# Mutating a minibinder against a BolA family transcriptional regulator

Target, a BolA family transcriptional regulator: MIKVSLQDRIVQGLRDIYTPLFLEVVNDSEQHRGHKGMEGRKMAVGKLETHFTITLVCDAFRNLTRIQRHRHFYDILSKILEKKTYSEIHALSLRLVSPEEFERNL

Starting binder: MTLRERMKKILEEAYEKLEKEGKDYKVNLELPEDPNKLSDEDMEIYAYVTSGIGSAKNPEEELKLIKKSIKILEQ

Every structure and binding outcome here is computed, not measured.

## Candidate 1

Q: Is predicted binding worse or better with the binder mutations P35D and L38E?

A: Far worse. In the starting binder's loop, P35 rests against target Y74, and the L38 backbone hydrogen-bonds to target R71. The variant has no reliable predicted placement. Two new negative charges may unsettle the loop, though neither can be singled out.

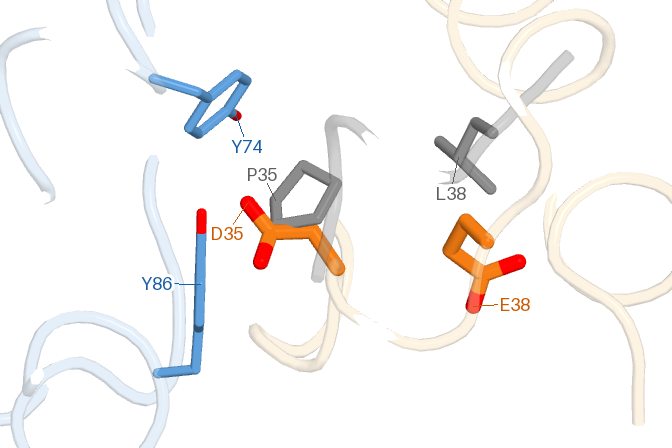
P35D and L38E overlaid on the earlier pose near target Y74 and Y86, with old side chains gray, new ones orange and target residues blue. These views use one predicted model apiece and draw its polar contacts as dashes; the discussion ignores those that don't recur across predictions.

## Candidate 2

Q: Consider G54A. Does it raise, lower or preserve predicted binding?

A: It raises it greatly, making this the running best. Glycine, in the binder's second helix, has no lasting target contact, whereas alanine packs against target strand residues S93, L94 and R95. Its methyl group probably fills a gap and may steady the helix. Contacts also shift elsewhere, with binder T50 losing its backbone hydrogen bond to target L94.

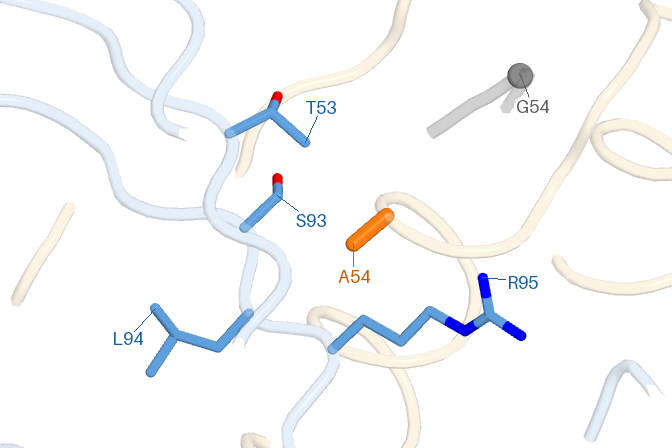
G54A by target S93, L94 and R95, with the old binder overlaid on the new pose.

## Candidate 3

Q: K26I: good idea or bad idea for binding?

A: Bad idea; predicted binding drops sharply. The binder's loop lysine lies against target H32 and hydrogen-bonds to it through backbone. Isoleucine meets target D28 instead, and binder N28 also loses its hydrogen bond to H32. A branched hydrophobic side chain seems ill suited to this polar patch.

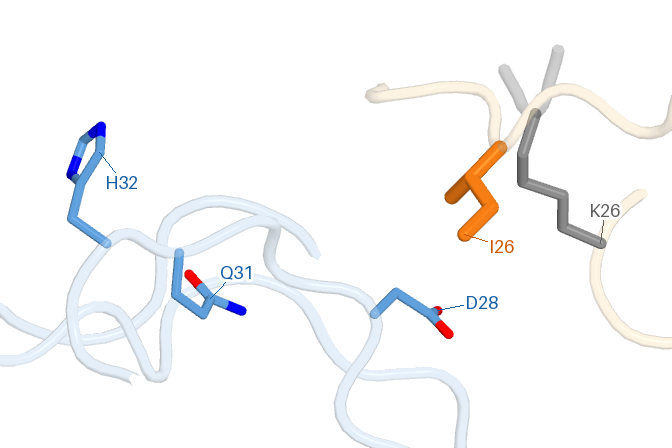
K26I near target D28, Q31 and H32.

## Candidate 4

Q: How does E30A change binding?

A: It erodes predicted binding. The binder's loop glutamate only grazes target H90, and alanine grazes H90 and A91. These faint contacts do not explain the loss.

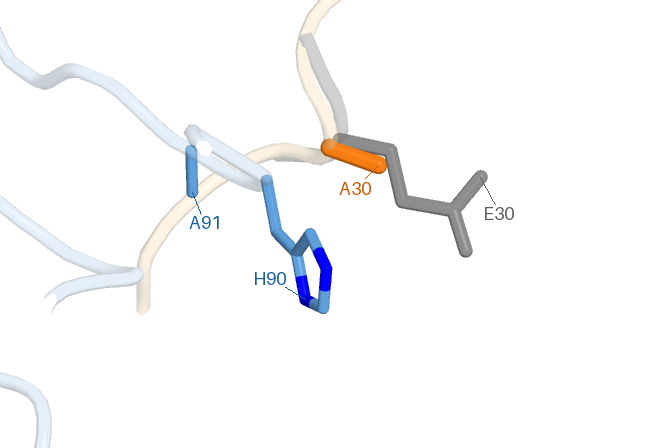
E30A beside target H90 and A91.

## Candidate 5

Q: If the D40E variant were built, would it beat the running best at binding?

A: Probably not; it is predicted to fall far short. D40, in the binder's second helix, forms a salt bridge with target R71. Glutamate keeps the charge but merely brushes target I67 and R71, and binder S39 loses its backbone hydrogen bond to R71. The extra length apparently spoils the geometry.

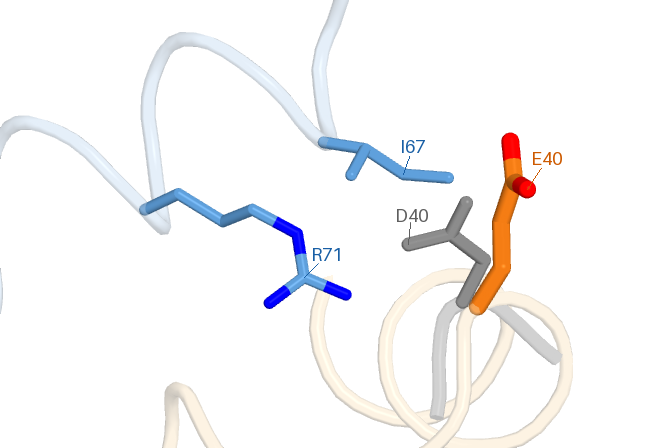
D40E with target I67 and R71.

## Candidate 6

Q: Does the N36E variant show enhanced predicted affinity over the running best?

A: No, greatly diminished. Binder loop residue N36 packs against target R71, hydrogen-bonds to its backbone, and bonds to it through its own backbone too. Glutamate keeps only the last of these. Its side chain cannot donate a hydrogen bond as asparagine's does, which may outweigh any attraction to arginine.

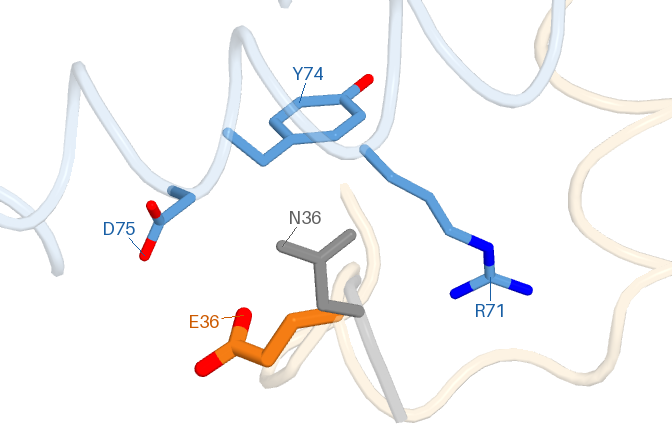
N36E near target R71, Y74 and D75.

## Candidate 7

Q: Is modelled binding worse or better with T50V and I53L?

A: Better, and both second-helix mutations join the running best. Binder T50 only skims target H70 and L92 to L94, while V50 restores the backbone hydrogen bond with L94. Binder L53 touches target S93 more lightly than isoleucine does. Trading threonine's hydroxyl for a methyl may seat the helix better against the strand, but neither mutation is tested alone.

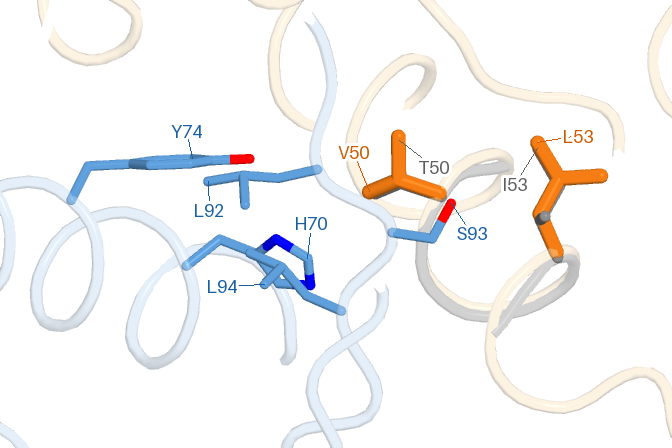
T50V and I53L facing target H70, Y74, L92, S93 and L94.

## Candidate 8

Q: Consider L31V with L38Q. Does the pair raise, lower or preserve predicted binding?

A: It lowers it steeply. Binder L31 nestles against target Y74, I89 and L92; the shorter valine reaches A91 and L92, keeping the backbone bond to H90. Binder Q38 retains its backbone bond to target R71, but binder N36 loses hold of that arginine. Both lost packing and a shifted loop could contribute.

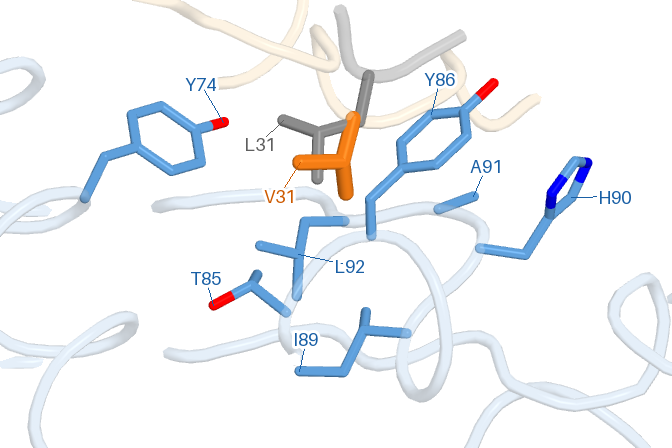
L31V among target Y74, I89, H90, A91 and L92.

## Candidate 9

Q: L38Q alone: good idea or bad idea?

A: Bad idea; computed binding drops. The backbone bond to target R71 survives, yet other contacts go, including binder L31 against target I89. Leucine may help shape the binder's loop. The loss is smaller than in candidate 8, suggesting that L31V adds harm there.

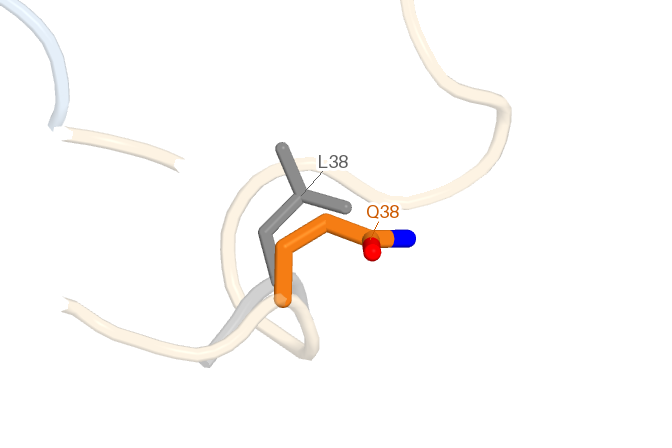
L38Q, with no target residue near enough to draw.

## Candidate 10

Q: Briefly, how does N28F change binding?

A: It boosts predicted binding and is carried into the running best. The binder's loop asparagine contacts target H51 and A91 and hydrogen-bonds to S93. Phenylalanine gives up that bond but lies against all three, plus target D28 and H32. The ring's broader packing probably more than repays the lost bond.

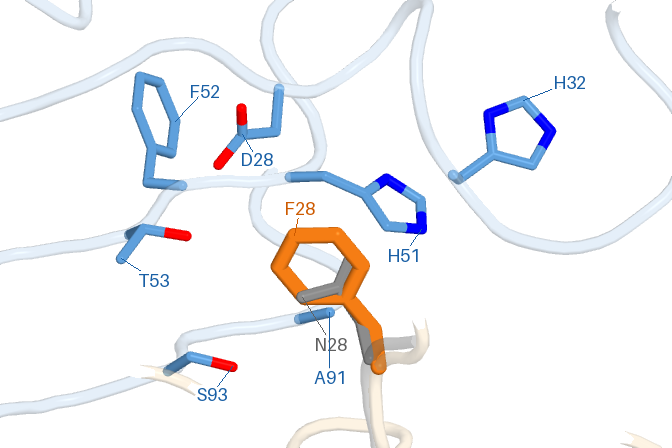
N28F amid target D28, H32, H51, A91 and S93.

## Candidate 11

Q: Assuming the Y46F variant were built, would it outbind the running best?

A: Probably not; they are predicted to be about even, so Y46 stays. This second-helix tyrosine only brushes target Y74 and L92, and phenylalanine brushes Y74. The hydroxyl appears to contribute little.

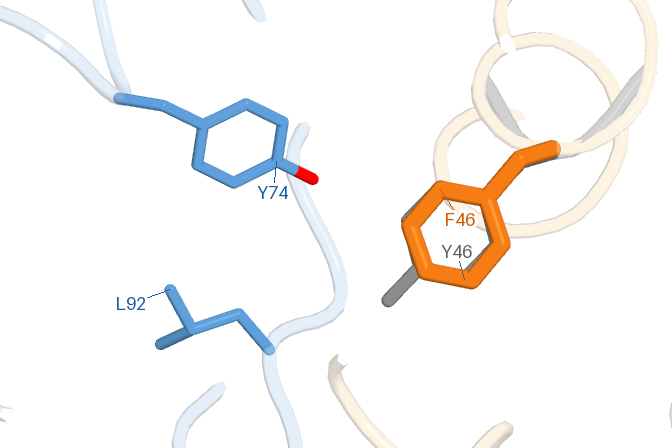
Y46F beside target Y74 and L92.

## Candidate 12

Q: Do L53N and A54W together enhance predicted affinity over the running best?

A: No, they diminish it severely. Binder position 53 swaps a glancing contact with target S93 for one with R95. The snug fit of binder A54 against target S93, L94 and R95 disappears, and tryptophan finds no stable partner. It is probably too bulky, although L53N may share the blame.

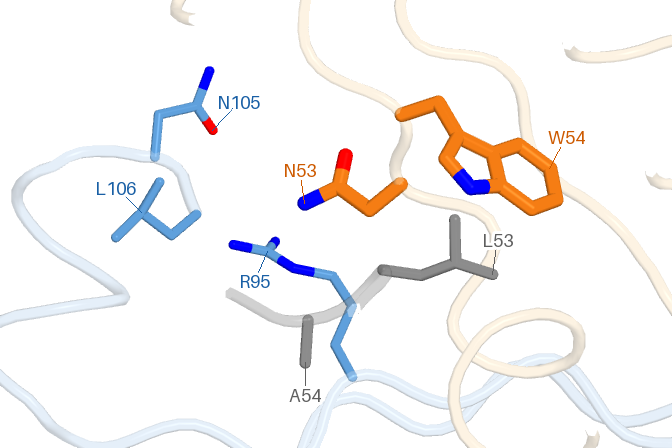
A54W and L53N near target R95, N105 and L106, with the old binder overlaid on the new pose.

## Candidate 13

Q: Is predicted binding worse or better with Y48R?

A: Worse. Binder Y48 hardly meets target R66, while arginine presses against it, bringing two positive charges together. Repulsion is a likely cause, and binder V50 also loses its backbone bond to target L94.

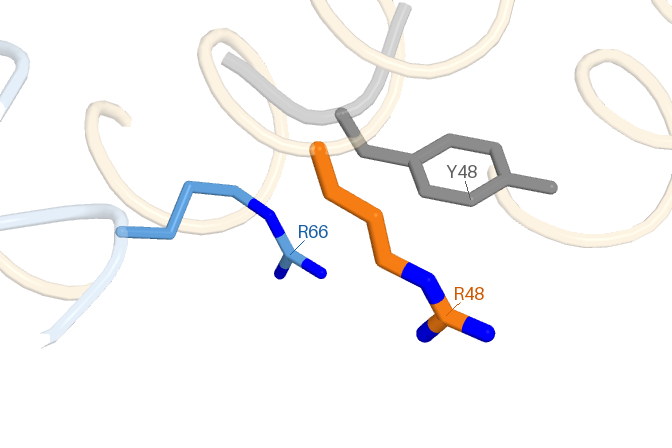
Y48R next to target R66.

## Candidate 14

Q: Consider E30D. Does it raise, lower or preserve modelled binding?

A: It roughly preserves it, and the running best keeps E30. Either acid only skims target H90. Since alanine fares worse here, negative charge or polarity may matter more than length.

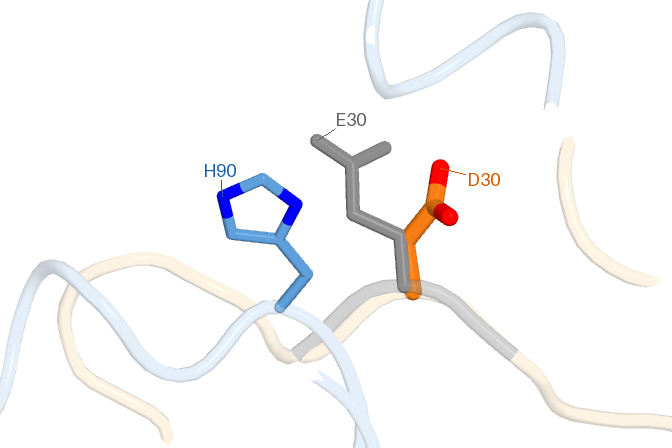
E30D next to target H90.

## Candidate 15

Q: L38A plus S55Y: good idea or bad idea?

A: Bad idea; expected binding plunges. Binder S55 scarcely reaches target R95, whereas tyrosine packs against and hydrogen-bonds to both R95 and L106. Binder A38 keeps its backbone bond to target R71, but binder N36 lets go of R71, as in candidate 8. Loop disruption may outweigh the new contacts; the effect of S55Y alone is unknown.

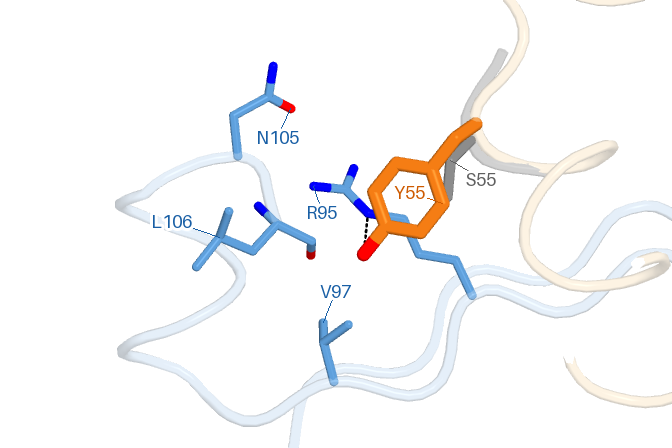
S55Y near target R95, V97, N105 and L106.

## Candidate 16

Q: How do I10L and E21D change binding?

A: They leave predicted binding about as is, and neither is kept. Both are conservative changes in the binder's first helix, with no persistent target contact before or after.

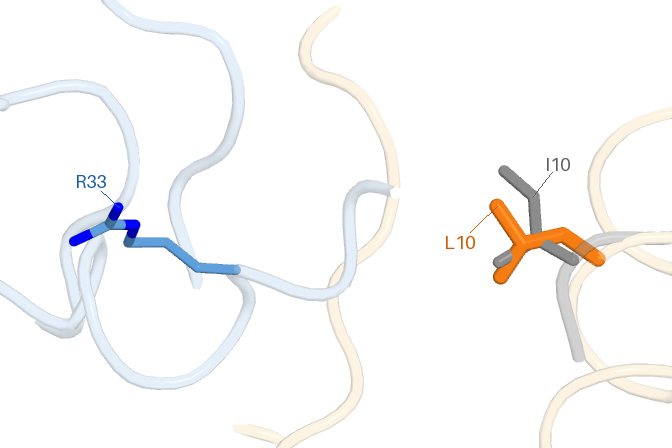
I10L with target R33.

## Candidate 17

Q: Would a variant built with E21K and Y48W beat the running best?

A: Probably not; predicted binding is about level, so the running best stands. Binder position 21 still does not engage the target. Binder W48 packs against target R66, which tyrosine only grazes, without evident gain. A neutral ring seems tolerated here, unlike arginine.

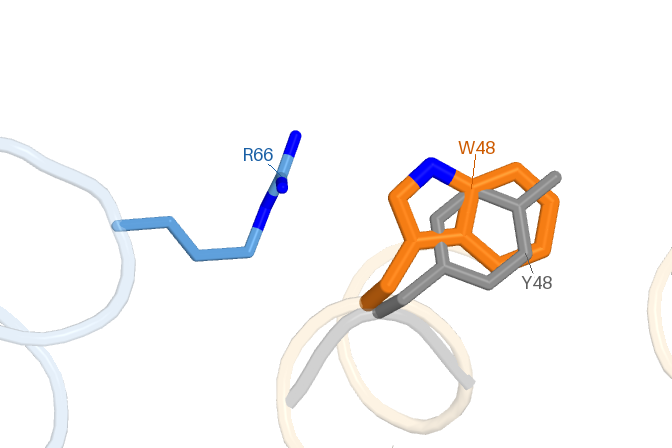
Y48W beside target R66.

## Candidate 18

Q: Does the K57S variant show enhanced computed affinity over the running best?

A: No, comparable, and K57 stays. The binder's loop lysine hydrogen-bonds to target N105, while serine makes no lasting contact. That bond appears dispensable, perhaps because water can replace it.

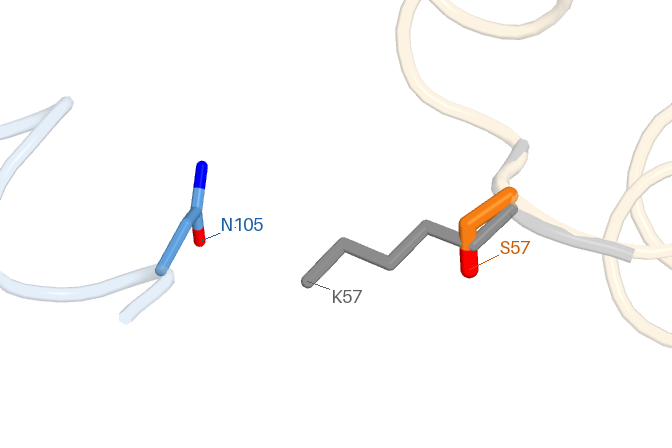
K57S near target N105.

## Candidate 19

Q: Is predicted binding worse or better with Y46L and V50N?

A: Worse. Binder position 46 remains in light contact with target Y74. Binder N50 packs against target S93 and hydrogen-bonds to the L92 backbone, but valine's backbone bond with L94 is gone. As candidate 7 also suggests, a nonpolar residue may suit position 50, though neither candidate isolates it.

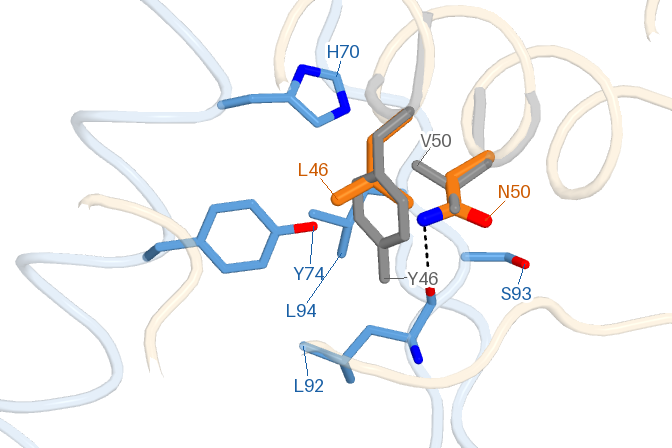
V50N and Y46L facing target H70, Y74, L92, S93 and L94.

## What this target wants from a binder

The overall best is candidate 10, which carries G54A, T50V, I53L and N28F. It is predicted to bind far better than the starting design, and its interface is modelled with confidence.

Final binder: MTLRERMKKILEEAYEKLEKEGKDYKVFLELPEDPNKLSDEDMEIYAYVVSGLASAKNPEEELKLIKKSIKILEQ

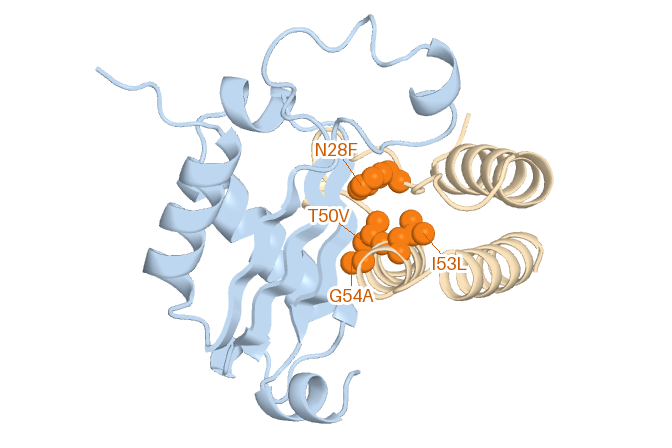
The final complex, with the target pale blue, the binder pale orange and side chains that differ from the start as orange spheres.

Along the target's strands, the predictions favor nonpolar binder side chains of matching size: a small alanine at 54 against target S93 to R95, and a broad phenylalanine at 28 over target H51, A91 and S93. Binder V50 and L53 are favored as a pair. Leucine appears preferable at 31, where it reaches target Y86, I89 and L92.

Around target R71, they favor precise polar geometry, with asparagine at binder position 36, aspartate at 40, and leucine at 38, probably supporting the loop. They also favor binder K26, which ends up in a salt bridge with target D28, and an acid at 30. Binder M43, E44, A47 and S51 contact the target helix, but their preferences are untested. Binder positions 10, 21 and 57 tolerate the mutations tried, and 46 and 48 accept another aromatic ring.

The predictions argue against positive charge beside target R66, hydrophobic isoleucine at binder position 26, mutations that loosen the hold on target R71 and, probably, bulk at binder position 54.